# A nanobody against the sporulation protein YabP

Our target is the sporulation protein YabP from Bacillota, or possibly one domain of it: MEDKIIQILSLENRERLNITGVEKVDNFNDEVVILSTNKGKLTIKGINLTINKLNVDEGKITTNGQINSLIYTENNKEKVGLIKKLFR

Our starting binder is a nanobody of 124 residues: QVQLVESGGGLVQAGGSLKVSCAASGRTSSISVMAWFRQAPGKEREFVSGIFRGGYPVYADSVKGRFTISRDNTKNTVSLQMDSLKPEDTAVYYCAAVIGDDRLSARFSKYAYWGQGTQVTVSS

Co-folded model of the target and the binder:
């Protein structure tokens, strides 16, 4: 069977964040980066944020700046469907 | 070493559409990121949209869903399709580029190469 794409987050010195599995940059300014990823929506907050795209095939993005928070909010489609059933 | 020239600005009514384009010349193979900034009277230049060499687009929150950036590396052009225009979009639109550094920034001070700008005016 084909292996699932595994998302890796690597944060160095709270200054450089490498992320795989990124599908889309939803929002960007120098204080907020919001990404759609294979593991949900990821909100990155910080100061002087920039974006590099390192590897298109892996959806790899590097965010540089002072990283203050990382928050996942959305789940993959299967988990979201289950949650909707519970709250109907 | 790199020259940028914008075109396509003009006057349009609110709710309308306009496309601005930026042509790069010179050492264009060195360009990594191209971006659009805009400057309204009395304000600083603000980030609108950027695009990596591979065509991956990024948008400021204020234009997301209304503006579309695209890039043609064979013609060395970047375009910004602006739909559902509002009077608040009135500004001089500037094309900017980064050489060698594949880093997109929302800060205008991080860009070394700029065009002269094209005026976009949205009337009510």
């Amino acid at each position: 069977m084909e292996d699932k794409i595994i998302q890796i987050l690597s944060l160095e010195n709270r200054e450089r964040l490498n992320i795989t599995g990124v599908e889309k940059v939803d929002n960007f300014n120098d204080e907020v980066v919001i990404l759609s990823t294979n593991k949900g929506k990821l909100t990155i907050k910080g100061i002087n944020l920039t974006i590099n795209k390192l590897n298109v095939d892996e959806g790899k993005i590097t965010t540089n700046g002072q990283i203050n928070s990382l928050i996942y909010t959305e789940n993959n489609k299967e988990k979201v469907g289950l949650i909707k059933k519970l709250f109907r | 070493q790199v020259q940028l020239v914008e075109s396509g600005g003009g006057l349009v009514q609110a709710g309308g559409s306009l496309k601005v384009s930026c042509a790069a010349s010179g050492r264009t193979s060195s360009i990594s990121v191209m971006a659009w900034f805009r400057q309204a009277p009395g304000k600083e230049r603000e980030f609108v949209s950027g695009i990596f060499r591979g065509g991956y687009p990024v948008y400021a929150d204020s234009v997301k869903g209304r503006f579309t950036i695209s890039r043609d590396n064979t013609k060395n052009t970047v375009s910004l399709q602006m739909d559902s225009l509002k009077p608040e979009d009135t500004a001089v639109y500037y094309c900017a580029a980064v050489i060698g550094d594949d880093r997109l920034s929302a800060r205008f001070s991080k860009y070394a190469y700029w065009g002269q700008g094209t005026q976009v005016t949205v009337s009510s």

Numbering runs sequentially along each chain, with no antibody scheme. The site on YabP covers the strand residues Lys24 to Asn29 and the stretch from Thr50 to Leu54, with Asp30, Asn48 and Val56 in loops. The nanobody meets it with Phe52, Tyr56 and Val58 of CDR2, with Arg103, Leu104, Ala106 and Arg107 of CDR3, and with the framework residues Phe47 and Lys64.

Every structure and binding outcome here is a computer prediction, and none has been measured. Each round makes one replacement in the nanobody and compares it with the current lead, the best design so far.

## CDR3 and CDR2 along the target's strands

We begin in CDR3 with Arg103→Tyr, and the predicted effect on binding is neutral. The arginine lies against the target's Thr50, Asn52 and Asn64. The tyrosine keeps only Asn52, while the nanobody's Asp61 picks up the target's Asn27. This suggests that the arginine's charge and reach are not essential, but with nothing gained overall, Arg103 stays.

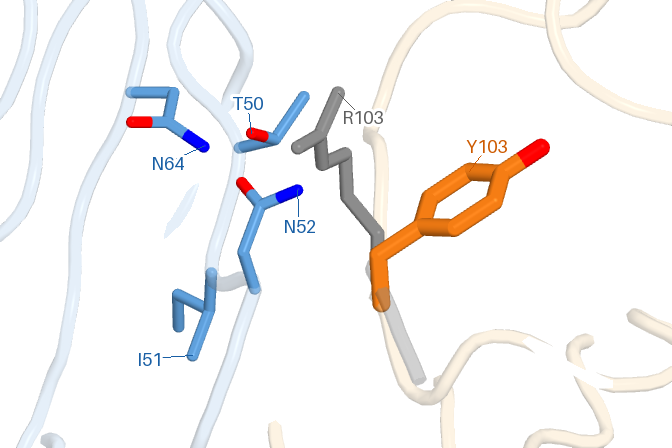
Arg103→Tyr beside Thr50, Ile51, Asn52 and Asn64, with the old side chain in gray, the new one in orange and target residues in blue. The close-ups each come from a single predicted structure, whose polar contacts are dashed; the text goes by what most predictions agree on, which may be fewer bonds.

The CDR2 variant Val58→Ile behaves in the model as an improved binder. Both side chains rest on the target's Val25 and Phe28. Isoleucine keeps valine's branched shape and adds a carbon, so it probably fills this hydrophobic patch more snugly. We carry Ile58 forward in the current lead.

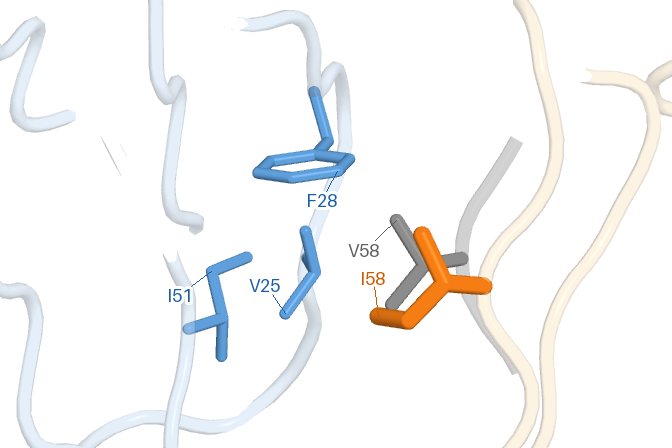
Val58→Ile with the target's Val25, Phe28 and Ile51.

With Tyr56→Val, also in CDR2, predicted binding drops sharply. In the current lead, the tyrosine hydrogen-bonds to the backbone of the target's Val25 and lies against its Val25, Lys53 and Val56. Valine offers neither that reach nor a polar group, a plausible reason why the model cannot place this variant reliably.

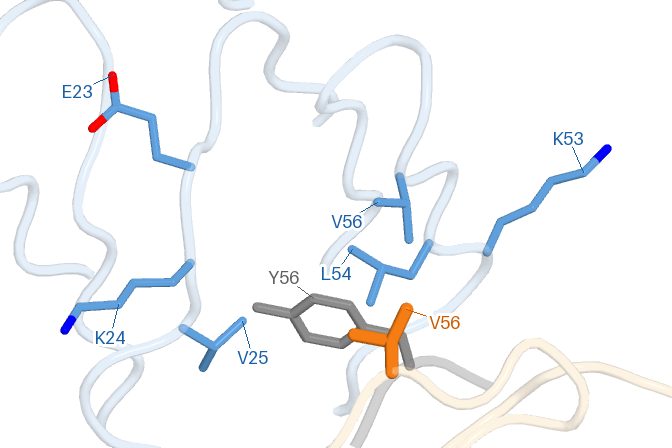
Tyr56→Val among target residues including Val25, Lys53 and Val56.

Swapping in Phe52→Val is expected to leave a much weaker binder. This CDR2 ring sits against the target's Ile51, Asn52 and Lys53, and with valine no dependable complex emerges. Both side chains are hydrophobic, so the loss of size and flat surface is the likely cause.

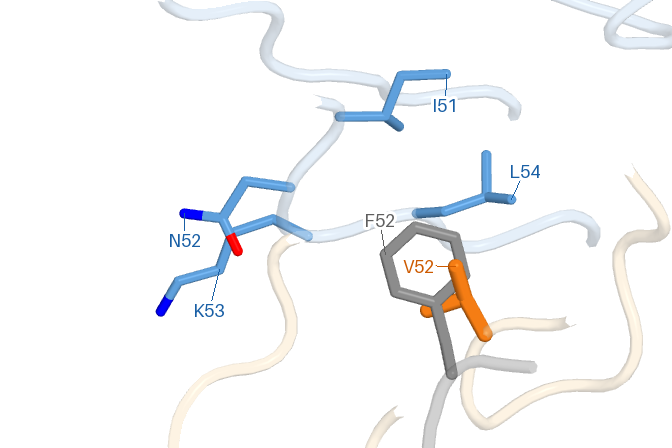
Phe52→Val facing the target's stretch from Ile51 to Leu54.

Back in CDR3 we have Leu104→Arg, and modelled binding is greatly diminished. The leucine leans on the target's Phe28, and its backbone hydrogen-bonds to the backbone of the target's Ile51. The variant has no trustworthy bound position. A long, charged side chain probably fits poorly here and may unsettle that backbone pairing too.

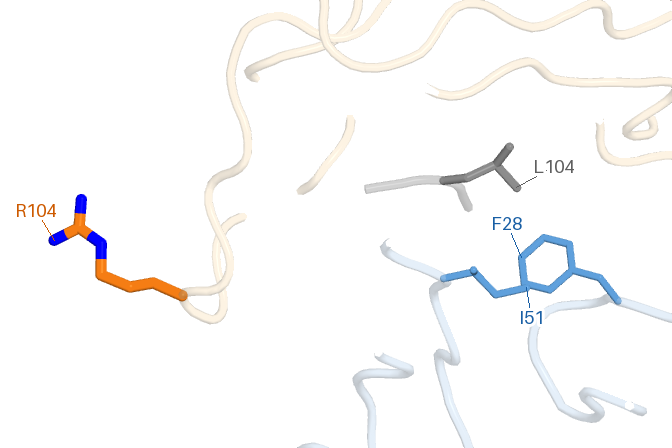
Leu104→Arg, laid onto the earlier design's pose, with the target's Phe28 and Ile51.

Predicted binding strength for Asp102→His seems lower than for the current lead. This CDR3 aspartate only grazes the target's Ile51, Asn52 and Lys53, and the histidine makes no lasting contact. Elsewhere, the nanobody's Arg107 loses its salt bridge to the target's Asp30, and its Lys64 settles against the target's Asp26. The effect may be indirect, through the shape of the loop.

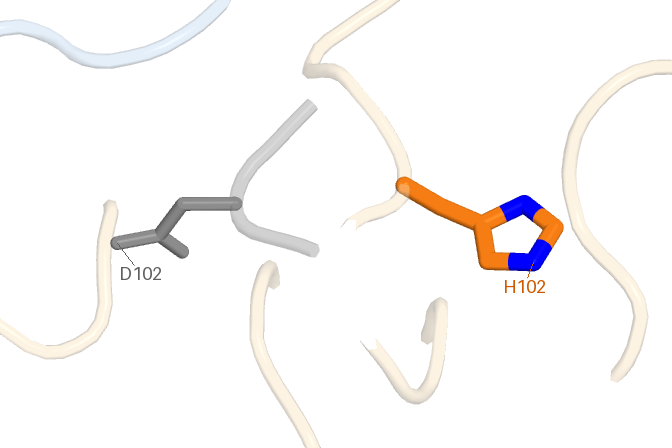
Asp102→His, with the old binder laid onto the new pose and no target residue near enough to be drawn.

For Tyr56→Lys, the computed call is strongly unfavorable. Lysine is long enough to reach the target, but it trades a rigid ring for a flexible chain and brings positive charge near the target's Lys24 and Lys53. Either could explain why the variant finds no convincing way to dock.

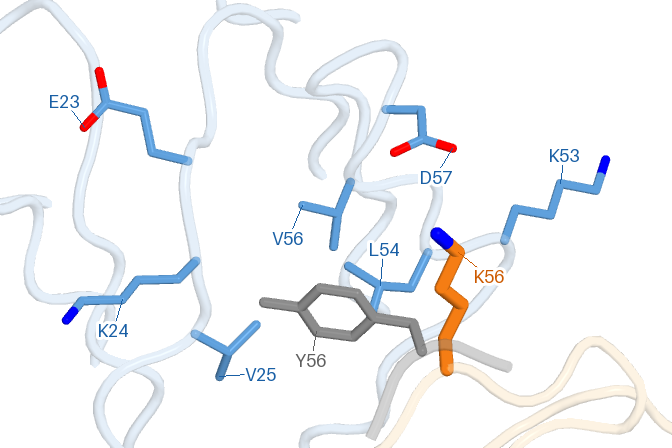
Tyr56→Lys near target residues including Lys24, Val25, Lys53 and Val56.

The CDR3 variant Ser105→Tyr behaves as a badly compromised binder in the prediction. The serine just brushes the target's Phe28 and Thr50, and the tyrosine version cannot be positioned with confidence. A light contact does not guarantee spare room, and a large ring may crowd the interface or distort the loop.

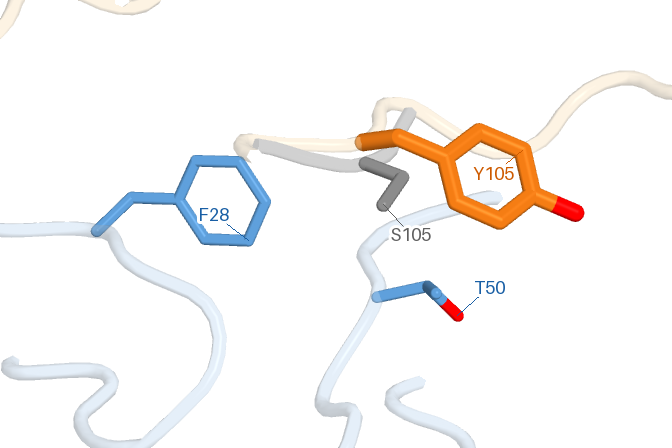
Ser105→Tyr beside the target's Phe28 and Thr50.

## Around position 56 and the edges of CDR3

With Tyr56→Met, expected binding goes down steeply, and the model settles on no reliable arrangement. Methionine is long and hydrophobic, but it has no flat ring and is a poor substitute in the hydrogen bond to the target's Val25 backbone. Hydrophobic bulk alone appears insufficient.

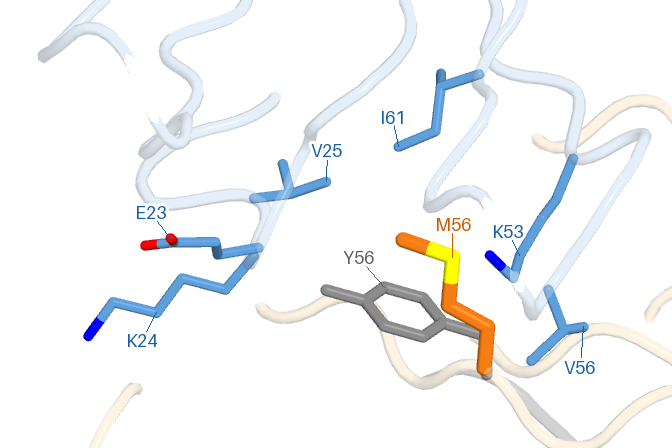
Tyr56→Met among target residues including Val25, Lys53, Val56 and Ile61.

Putting in Tyr56→Asn leaves a weaker predicted binder. The asparagine hydrogen-bonds to the backbone of the target's Leu54 and touches its Leu54 and Val56, giving up Val25 and Lys53. The nanobody's Ile58 also gains the target's Ile51, and its Lys64 gains Asp26. These new contacts apparently fall short of what the tyrosine provides.

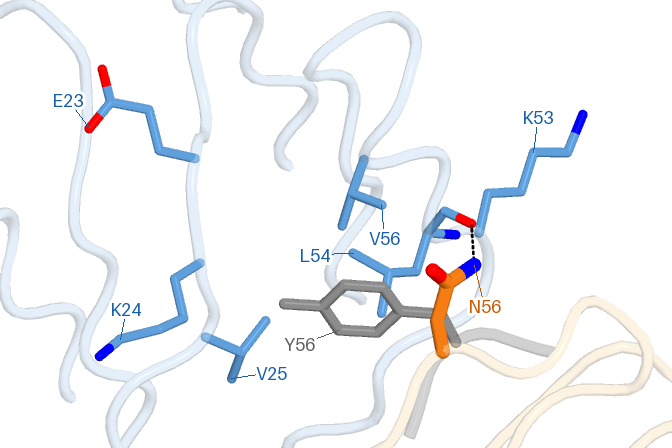
Tyr56→Asn with target residues including Val25, Leu54 and Val56.

Next is Arg107→Leu in CDR3, where computed binding is severely diminished. The arginine lies against the target's Asp30 and Asn48, forming a salt bridge with the former and a hydrogen bond with the latter. Leucine can make neither bond, and the variant yields no credible complex. This polar corner seems to need a long, polar partner.

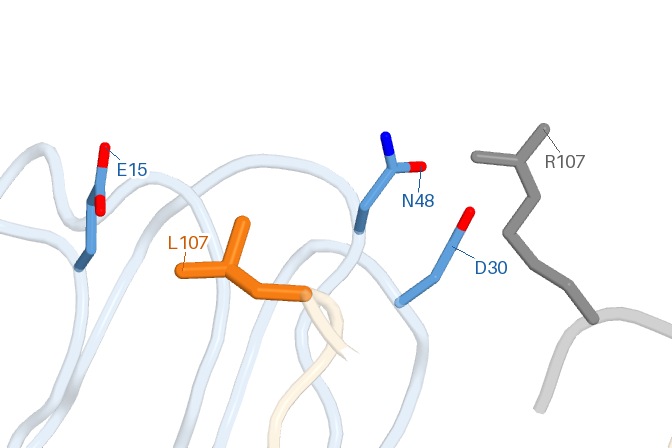
Arg107→Leu, laid onto the earlier design's pose, with the target's Glu15, Asp30 and Asn48.

For Asp102→Leu, modelled binding looks far lower than for the current lead, and the bound position is uncertain. The aspartate's faint contacts hardly explain so large a loss. Histidine and leucine both remove its negative charge, so perhaps the carboxylate supports CDR3 or complements the target's nearby Lys53.

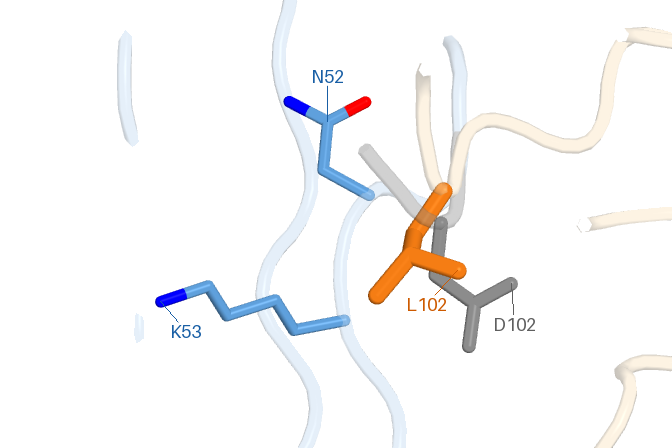
Asp102→Leu near the target's Asn52 and Lys53.

The prediction for Tyr56→Ile is strongly unfavorable, again without a dependable docked structure. The side chain that suits the nanobody's position 58 does not suit position 56, probably because it cannot reproduce the tyrosine's span or its hydrogen bond to the target's Val25.

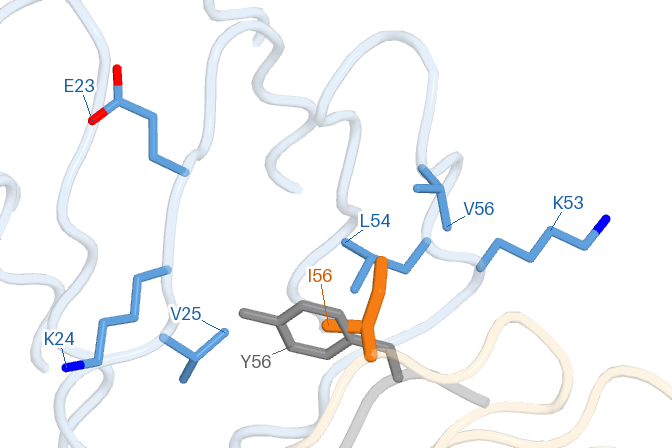
Tyr56→Ile among target residues including Val25, Lys53 and Val56.

## The CDR2 aromatic positions and the far end of CDR3

The Phe52→Met variant behaves as a poorer binder in the model. Methionine stays against the target's Asn52 and Lys53 but loses its Ile51. In CDR3, Leu104 now touches that isoleucine and Arg103 lets go of the target's Asn52, while framework Lys64 gains Asp26. A flexible hydrophobic chain seems to replace the ring only in part.

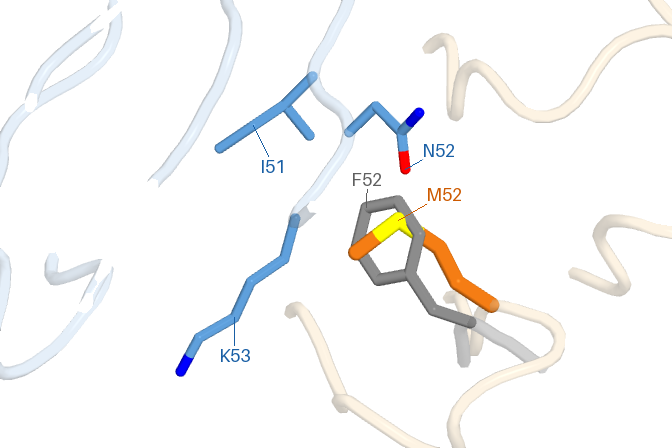
Phe52→Met against the target's Ile51, Asn52 and Lys53.

With Phe52→Lys, predicted binding falls a long way, and no reliable placement is found. The replacement removes the ring from the target's hydrophobic Ile51 and puts a positive charge near its Lys53. Lost packing and repulsion may both contribute.

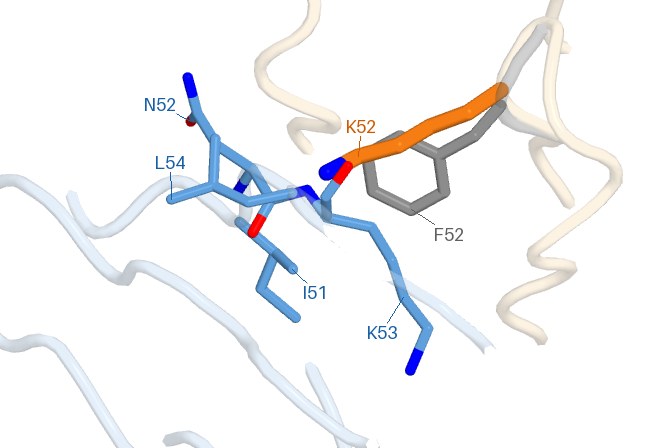
Phe52→Lys, laid onto the earlier design's pose, beside the target's Ile51 to Leu54.

Introducing Tyr56→His is expected to leave a far weaker binder, one the model cannot seat with confidence. Histidine is aromatic and can hydrogen-bond, but it is shorter than tyrosine. It may be unable to reach the target's Val25 backbone while covering the surrounding side chains.

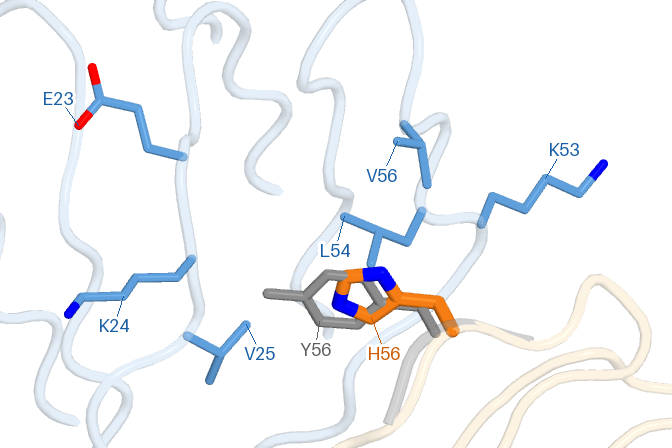
Tyr56→His near target residues including Val25, Lys53 and Val56.

Now take Lys110→Asp in CDR3: predicted binding is greatly enhanced. The lysine has no persistent contact with the target, and the aspartate only skims its Thr50. The nanobody's Arg107 even loses its salt bridge to the target's Asp30, so the contacts do not explain the gain. Reversing the charge might ease repulsion within a loop that also carries Arg103 and Arg107, helping it hold a suitable shape. Asp110 joins Ile58 in the current lead.

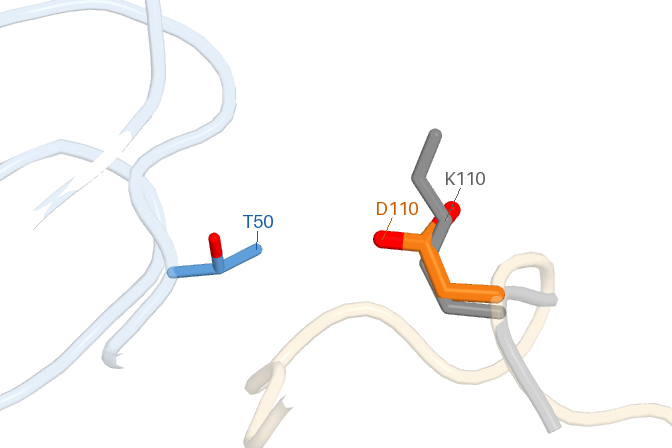
Lys110→Asp beside the target's Thr50.

On this new background we revisit Phe52→Val, and computed binding strength seems lower than for the current lead. The phenylalanine now rests on the target's Ile51 and Leu54, and valine retains only Leu54. The penalty is milder than before, perhaps because Asp110 steadies the complex. As with methionine, the setback accompanies a lost contact with Ile51.

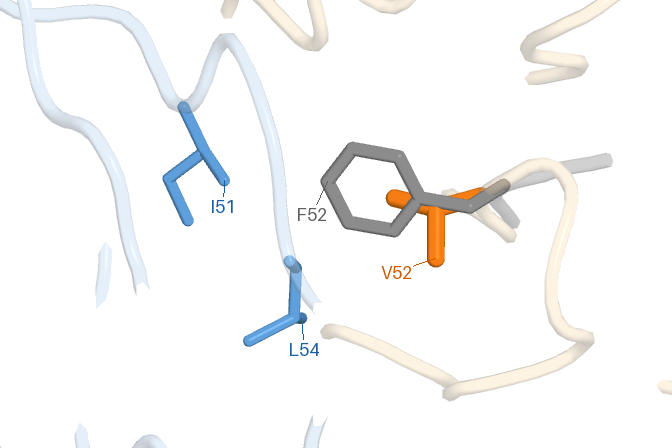
Phe52→Val with the target's Ile51 and Leu54.

For Tyr56→Thr, the predicted call is unfavorable. In the current lead, the tyrosine hydrogen-bonds to the target's Val25 backbone and covers its Val25, Leu54 and Val56. Threonine touches only Leu54. It has a hydroxyl too, but presumably on too short a side chain to do the same job.

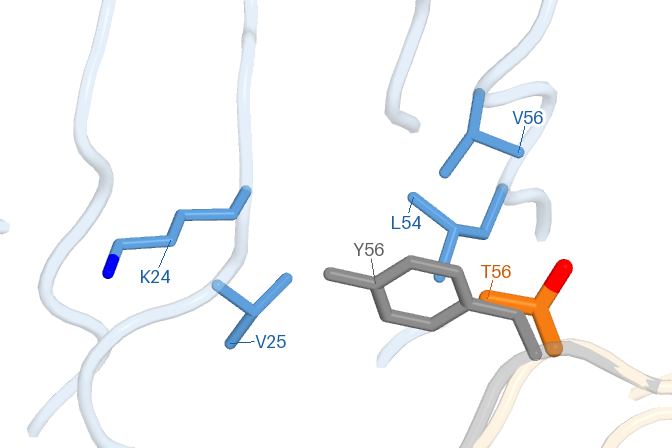
Tyr56→Thr with the target's Lys24, Val25, Leu54 and Val56.

## What YabP asks of a binder

The best design overall carries Val58→Ile/Lys110→Asp. It is predicted to bind far better than the starting nanobody, with moderate confidence in the modelled interface.

Its sequence is: QVQLVESGGGLVQAGGSLKVSCAASGRTSSISVMAWFRQAPGKEREFVSGIFRGGYPIYADSVKGRFTISRDNTKNTVSLQMDSLKPEDTAVYYCAAVIGDDRLSARFSDYAYWGQGTQVTVSS

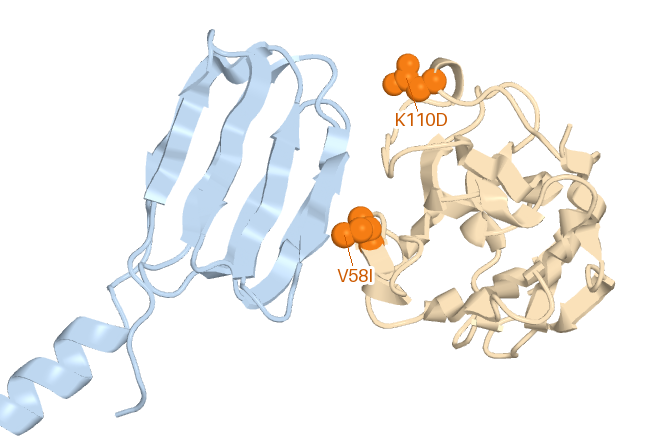
The whole final complex, with the target in pale blue, the nanobody in pale orange and the side chains that differ from the start as orange spheres.

The predictions favor hydrophobic cover over the target's Val25 and Phe28. The nanobody's Phe47, Ile58, Leu104 and Ala106 gather around Phe28, with Ile58 also covering Val25 and Leu104 pairing its backbone with that of the target's Ile51. Isoleucine is preferred to valine at position 58, and leucine to arginine at 104. The replacements leave Phe47 and Ala106 untested.

In CDR2, the predictions favor large aromatic side chains: Phe52 against the target's Ile51 and Leu54, and Tyr56 reaching the backbone of its Val25. Every smaller, aliphatic or positively charged substitute tried at these positions lowers predicted binding.

In CDR3, they favor Arg107 facing the target's Asp30 and Asn48, although the best design keeps the hydrogen bond without the salt bridge. Position 103 accepts arginine or tyrosine. Residues that scarcely meet the target matter as well: the predictions favor keeping Asp102, avoiding a bulky ring at Ser105, and placing aspartate rather than lysine at position 110.